Reading a nanobody interface on ribosomal protein uS8

The starting design is a nanobody that sits against a patch of strands and loops on small ribosomal subunit protein uS8 from Cutibacterium acnes. Every structure and binding outcome here is computed, and none is measured.

Target sequence: MTMTDPIADMLTRLRNANQAYHDQTSMPHSKIKAGIAGILKSEGYIADYKVNEPKEGEVGKTLTLTLKYGENRERSIAGVRRISKPGLRVYAKSTALPKVLGGLGIAIISTSQGLLTDKQAHEKSVGGEVLAYVW

Starting nanobody: QWQLVESGGGLVQAGGSLRLSCTASGRTSSNYFDGWYRQTAGNEREWVAFILSDGNLKYADSVKGRFTISRDNAKNTVYLQMNSLKPEDTAVYYCARVRLTPDARGFEYYWGQGTPVTVSS

Predicted starting complex, target first:
């Protein structure tokens, strides 16, 4: 079974679509995936996301990400990595939040106040589980 | 291990140009990022421009359209061409070579000593 880490699956689908210059990529919806998509949009890594109702024959909602490329087909996402995994969780204290490439990228952190970037978590003085790096 | 040496800093009038150079010595491996950062007194070091591992170039919003990062692989040298300089660009500029840690959970930074740039009004 390859779906033991739905966040890793999301990031793999995103990475593959980005490398192939696809316009969109889709996956089964979940609240945490939609939250991650929201951060990716607000930070400029994707153009948009949408949660679609199930089509005929589908179970559950679908999350679709609209990828973002520049004028010369420059990728908005240069890289993405799953950090905390089932079986090997990674946490950071508010005083030692990771910085990705000195602030060029982001870390997505699951905190008591919701999903935040490393910068947002620092501003709110909260720590949490380090879900992913994006740059 | 890499040793990085910056050069090309100095005093320049607003509107002027400078070209910074960063030469790396030591054995070069693949899968690294080259970039420029800058730091003003009392502030954290901030990124300015980066050559990412896929070759894409990234610039901080404050320098887009004015600064250009490039690399000469034969000389193992990374350049930062700074045009239309403003007093706000005054800082110590550092080059960095960065790679993912072996477990791909963090980044290792190799810094130069820094080269001061002063832009007078």
């Amino acid at each position: 079974m390859t779906m033991t880490d739905p966040i890793a699956d999301m990031l793999t689908r995103l990475r593959n679509a980005n490398q192939a210059y696809h316009d969109q990529t889709s996956m089964p919806h979940s609240k945490i995936k939609a939250g991650i998509a929201g951060i990716l949009k607000s930070e400029g890594y994707i153009a948009d996301y949408k949660v679609n109702e199930p089509k005929e024959g589908e179970v559950g909602k679908t999350l679709t990400l609209t990828l973002k490329y520049g004028e010369n087909r420059e990728r908005s996402i240069a890289g993405v990595r799953r950090i905390s995994k089932p079986g090997l969780r990674v946490y950071a204290k508010s005083t030692a939040l990771p910085k990705v490439l000195g602030g060029l990228g982001i870390a997505i952190i699951s905190t008591s106040q919701g999903l935040l970037t490393d910068k947002q978590a620092h501003e709110k003085s909260v720590g949490g589980e380090v879900l992913a790096y994006v740059w | 291990q890499w040793q990085l040496v910056e050069s090309g800093g100095g005093l320049v009038q607003a509107g002027g140009s400078l070209r910074l150079s960063c030469t790396a010595s030591g054995r070069t491996s693949s899968n690294y990022f080259d970039g420029w950062y800058r730091q003003t007194a009392g502030n954290e070091r901030e990124w300015v421009a980066f050559i990412l591992s896929d070759g894409n170039l990234k610039y901080a919003d404050s320098v887009k359209g004015r600064f250009t990062i490039s690399r000469d692989n034969a000389k193992n040298t990374v350049y930062l061409q700074m045009n239309s300089l403003k007093p706000e660009d005054t800082a110590v500029y550092y080059c960095a070579r960065v790679r993912l840690t072996p477990d791909a959970r963090g980044f290792e930074y190799y810094w130069g000593q820094g080269t001061p740039v002063t832009v007078s009004s």

Numbering runs sequentially along each chain, without an antibody scheme. The target loop from Lys99 to Leu104 rests against the binder's framework residues Tyr37, Glu44 and Trp47 and against all three CDRs, its variable loops. CDR2 also reaches target Arg75 and Ala78, while CDR3 meets target Tyr133 and Trp135. Each trial is compared with the reference, the best design so far.

Q: Binder Arg105 in CDR3 touches target Val90, makes a backbone hydrogen bond to Tyr133 and lies near the like-charged Lys85. What does R105L do?

A: Predicted binding is unchanged, and the start remains the reference. Leucine keeps the Val90 contact and the backbone bond, so removing the positive charge seems to offer little.

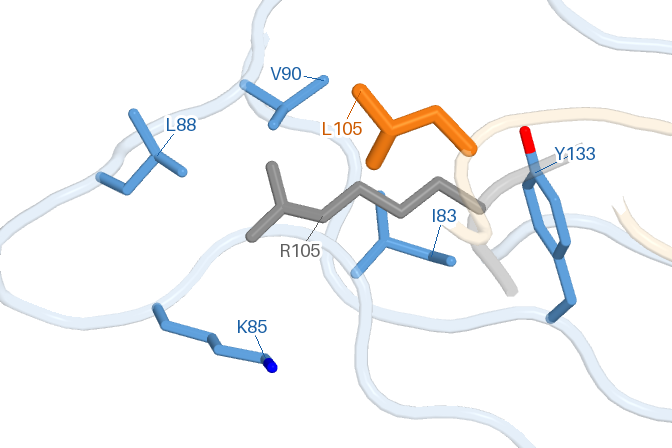
R105L is shown with the old side chain gray, the new one orange, and target Ile83, Lys85, Leu88, Val90 and Tyr133 blue. Dashes in these pictures mark polar contacts in a single prediction; a bond that most other predictions lack is treated as absent in the text.

Q: Binder Phe50 in CDR2 lies against target Leu101 and Leu104. How does F50L fare?

A: The variant is a better predicted binder and becomes the reference. Leu50 touches only Leu104, while binder Leu100 gains contact with target Trp135. A smaller hydrophobic side chain may let the surrounding surfaces settle together.

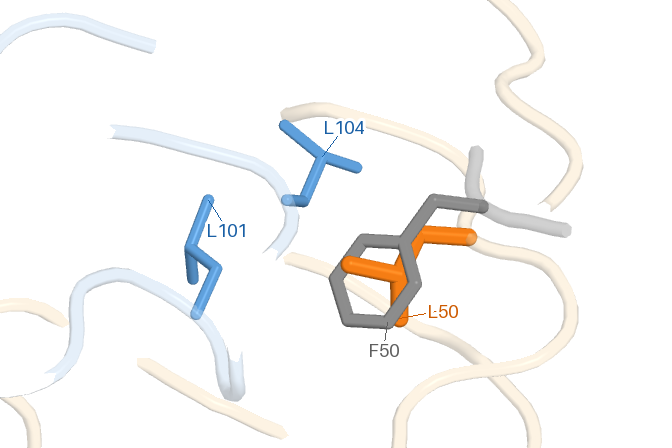
F50L is shown beside target Leu101 and Leu104.

Q: Binder Arg105 now touches target Leu88, still near Lys85 and bonded to Tyr133. What happens with R105G?

A: The mutation is predicted to be tolerated, with no gain to carry forward. Glycine only grazes target Arg81, Ile83 and Tyr133, but binder Thr101 gains a backbone hydrogen bond to Arg81, which may compensate.

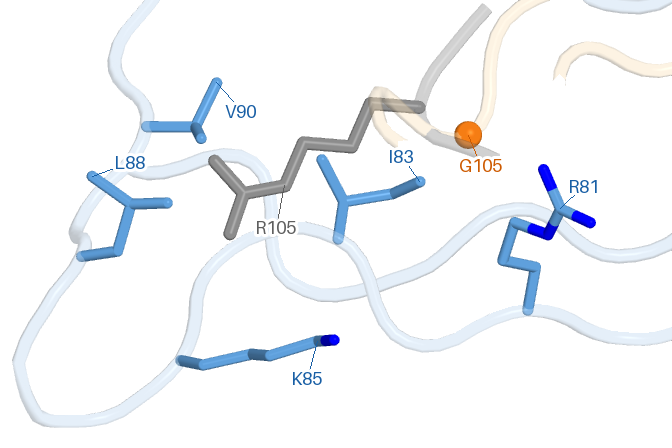
R105G is shown among target Arg81, Ile83, Lys85, Leu88 and Val90.

Q: Binder Lys58 in CDR2 forms a salt bridge with target Glu74 and leans on Leu104. What about K58Y?

A: Predicted binding is reduced, so lysine stays. Tyrosine still meets Leu104 but has no positive charge to pair with Glu74, the likely source of the cost.

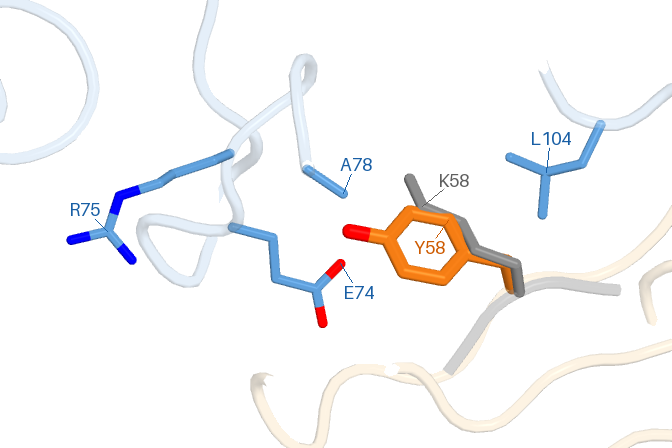
K58Y appears with target Glu74, Arg75, Ala78 and Leu104.

Q: Binder Asn56 in CDR2 just brushes target Glu74 and Arg75. What follows from N56F?

A: The result is a comparable predicted binder, and the reference stands. The ring settles against target Arg75 and Ala78, but burying more surface at this apparently peripheral spot seems to count for little.

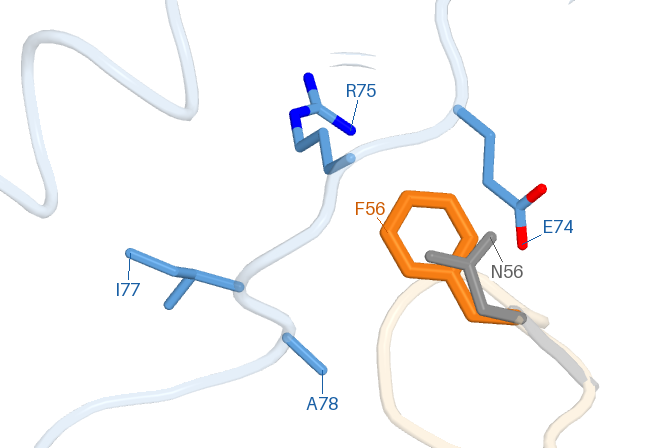
N56F appears with target Glu74, Arg75, Ile77 and Ala78.

Q: Binder Tyr109 in CDR3 hydrogen-bonds to the backbone of target Gly102. What does Y109F do?

A: It leaves predicted binding unchanged, and tyrosine is retained. Phenylalanine lacks the hydroxyl and rests against target Leu101 instead, suggesting that the hydrogen bond is dispensable when a ring remains.

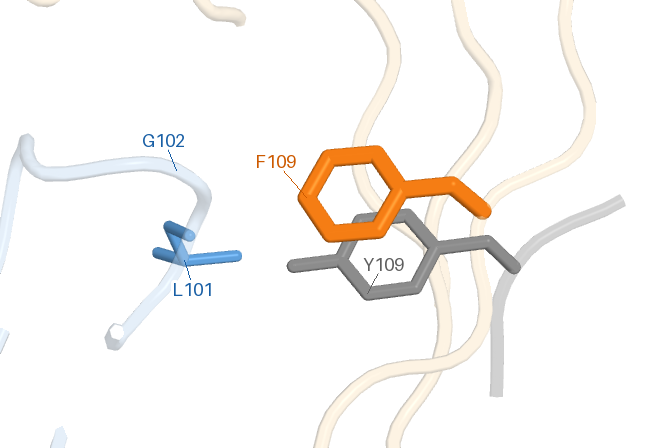
Y109F is drawn beside target Leu101 and Gly102.

Q: How does Y109V fare, replacing the same binder tyrosine that bonds to target Gly102?

A: This is a much poorer predicted binder and is set aside. Valine makes no stable contact with the target. Its short, branched side chain probably cannot span the gap that either ring crosses.

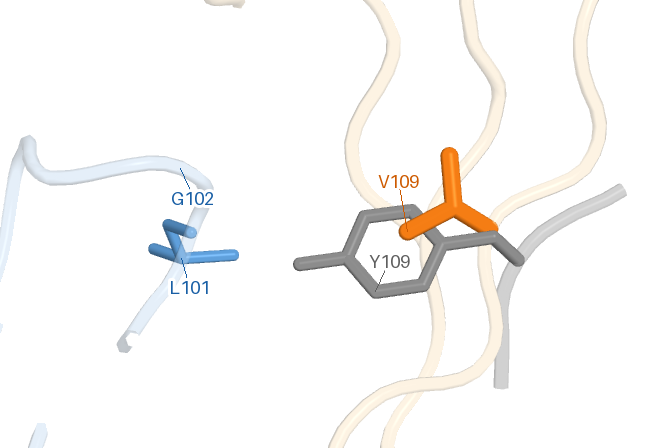
Y109V is drawn with target Leu101 and Gly102.

Q: Binder Phe107 in CDR3 nestles among target Val100, Leu101, Tyr133 and Trp135. What is the effect of F107I?

A: The mutation is predicted to be damaging and is dropped. Isoleucine keeps Val100 and Tyr133 but loses Leu101 and Trp135. Although hydrophobic, it seems to lack the breadth to cover this patch.

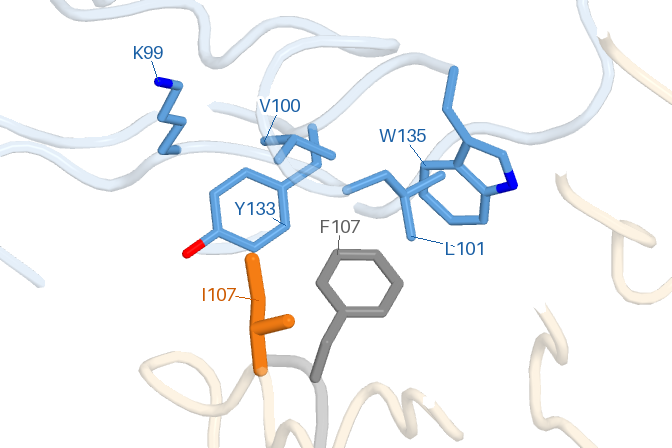
F107I is shown among target Val100, Leu101, Tyr133 and Trp135.

Q: Binder Leu50 contacts target Leu104. What happens with L50W?

A: Predicted binding is reduced, and leucine stays. Tryptophan touches target Leu101 and Leu104 and hydrogen-bonds to the Leu101 backbone, but binder Tyr37 loses both its bond and its packing there. The bulky ring probably makes its contacts at its neighbour's expense.

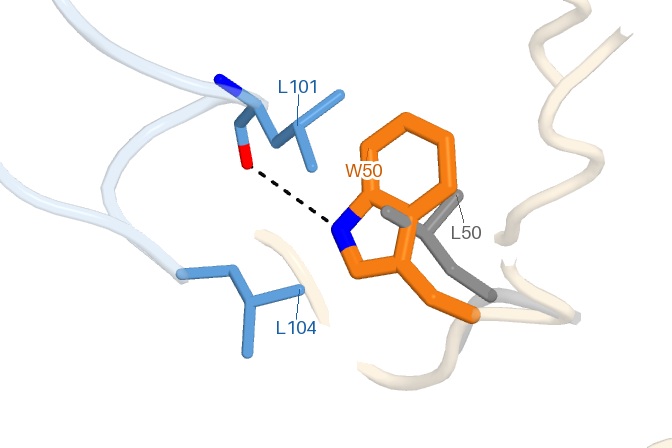
L50W appears beside target Leu101 and Leu104.

Q: What does Y109R do in place of the binder tyrosine that bonds to target Gly102?

A: It is predicted to be severely damaging and is not kept. The nanobody can no longer be placed on the target with confidence, so contacts cannot explain the result. A flexible, charged chain may be a poor substitute for a ring beside target Leu101.

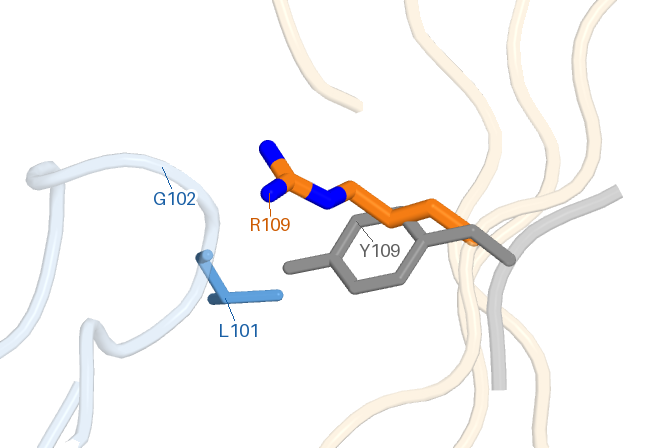
Y109R is shown with target Leu101 and Gly102.

Q: Binder Asp54 in CDR2 makes only glancing contact with target Ala78. What about D54I?

A: Predicted binding is essentially unchanged, so aspartate remains. Isoleucine merely skims target Arg75, and binder Asn56 gains a hydrogen bond to that residue's backbone. Neither side chain at position 54 seems engaged enough here to matter.

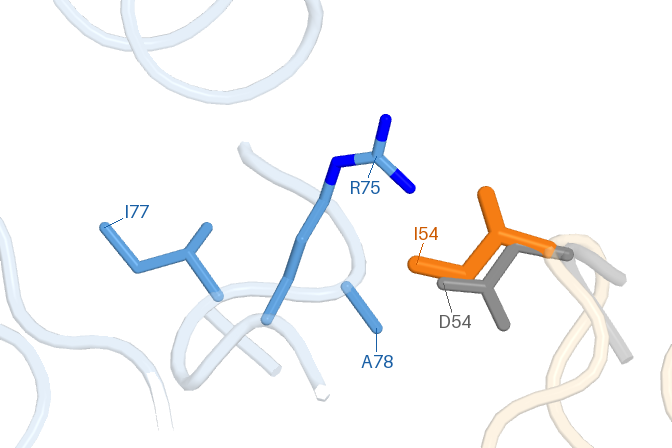
D54I is drawn near target Arg75, Ile77 and Ala78.

Q: Y109E puts an acid where the binder's tyrosine reaches the backbone of target Gly102. How does it fare?

A: The variant is a poorer predicted binder, and the reference holds. Glutamate finds no lasting partner on the target. Together with the other substitutions here, this points to a preference for an aromatic ring.

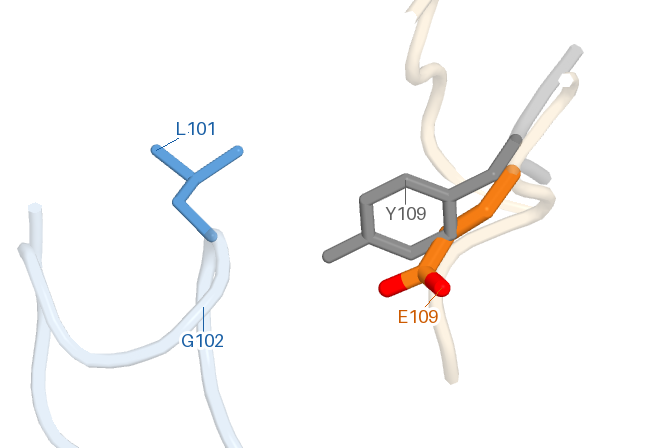
Y109E appears with target Leu101 and Gly102.

Q: What does L50T do to the binder leucine's spot against target Leu104?

A: It reduces predicted binding and is discarded. Threonine still touches Leu104, but binder Tyr37 again loses its hold on target Leu101. Leucine seems to strike a balance, less bulky than the rings yet larger and more hydrophobic than threonine.

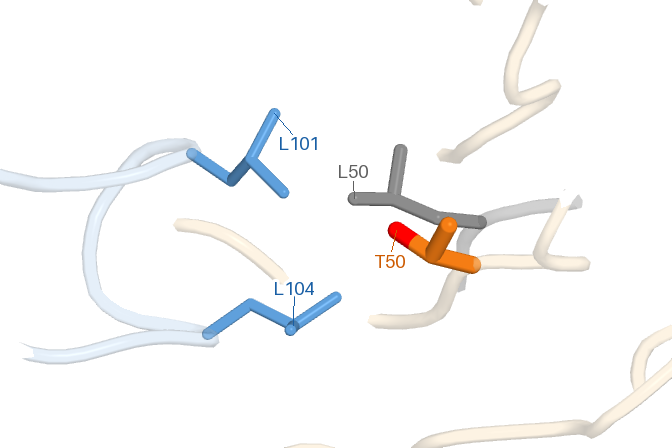
L50T is drawn beside target Leu101 and Leu104.

Q: Binder Ala104 in CDR3 lightly touches target Arg81 and Ile83. What follows from A104E?

A: The mutation is predicted to be advantageous and joins F50L in the reference. Glutamate lies along Arg81 and forms a salt bridge with it. Its added reach and complementary charge probably account for the gain.

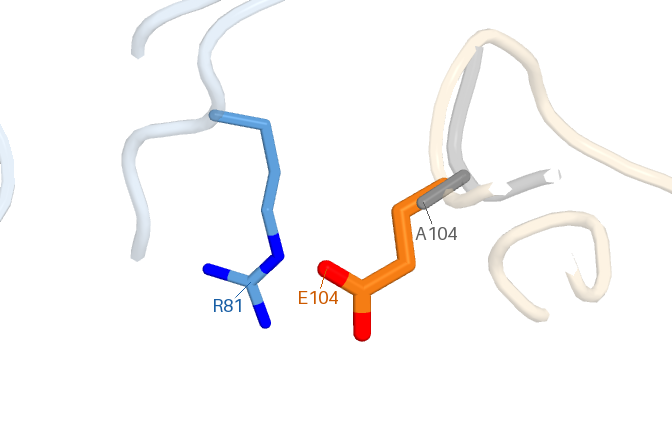
A104E is shown next to target Arg81.

Q: Binder Phe107 still contacts target Val100, Leu101, Tyr133 and Trp135. What is the effect of F107L?

A: Predicted binding is sharply reduced, so phenylalanine stays. Leucine keeps only Val100, and binder Arg105 loses its backbone bond to target Tyr133. As with isoleucine, an aliphatic chain appears unable to replace the broad, flat ring.

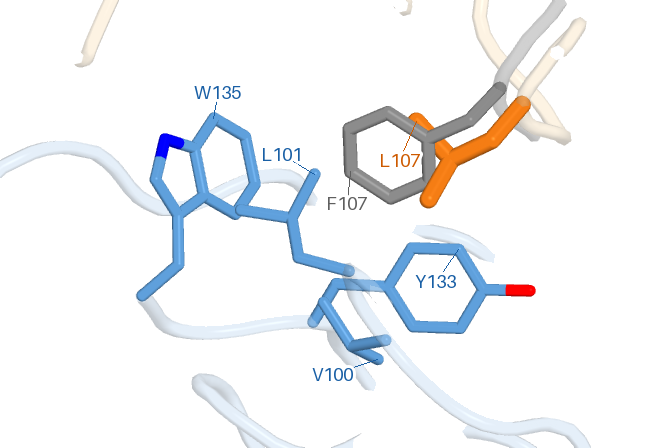
F107L appears among target Val100, Leu101, Tyr133 and Trp135.

Q: Binder Leu52 in CDR2 rests on target Ala78. What happens with L52F?

A: Predicted binding is improved, and the mutation is carried forward. Phenylalanine keeps Ala78 and also reaches target Leu101, Leu104 and Trp135, probably filling hydrophobic space that leucine leaves open. Binder Asp54 gains a salt bridge with target Arg75, and binder Lys58 bonds to the backbone of target Ser76, while binder Tyr109 loses its bond to target Gly102.

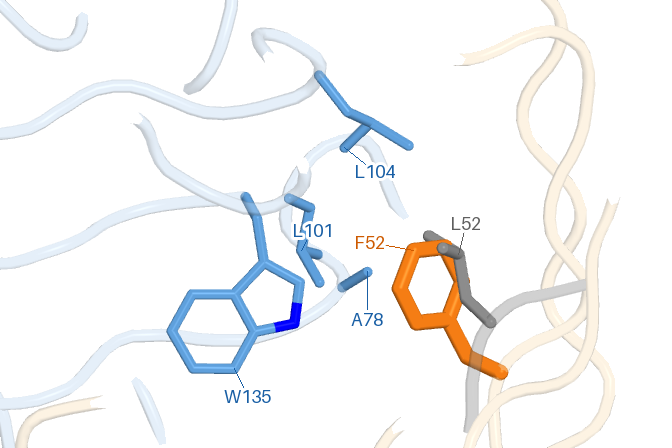
L52F is shown among target Ala78, Leu101, Leu104 and Trp135.

The best design overall is F50L+A104E+L52F, a far better predicted binder than the start, with a confidently modelled interface.

Final nanobody: QWQLVESGGGLVQAGGSLRLSCTASGRTSSNYFDGWYRQTAGNEREWVALIFSDGNLKYADSVKGRFTISRDNAKNTVYLQMNSLKPEDTAVYYCARVRLTPDERGFEYYWGQGTPVTVSS

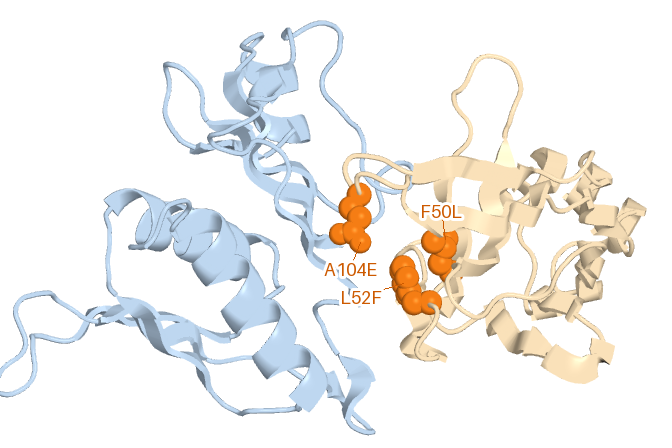
The whole final complex is shown with the target pale blue, the binder pale orange and the side chains that differ from the start as orange spheres.

The predictions favor a binder that covers the target's hydrophobic patch around Leu101, Leu104 and Trp135 with well-sized side chains. On the binder, that means phenylalanine at 52 and 107 and a medium-sized leucine at 50, which preserves Tyr37's hydrogen bond to the target backbone. They also favor tyrosine or phenylalanine at binder position 109, although the final contacts do not explain that preference.

Around this core, the predictions favor glutamate at binder position 104, facing target Arg81, and lysine over tyrosine at binder position 58. Binder positions 54, 56 and 105 accept the substitutions tried, without benefit. The changes to avoid in the binder are isoleucine or leucine at 107, valine or a charged residue at 109, and either a bulky ring or a small polar side chain at 50.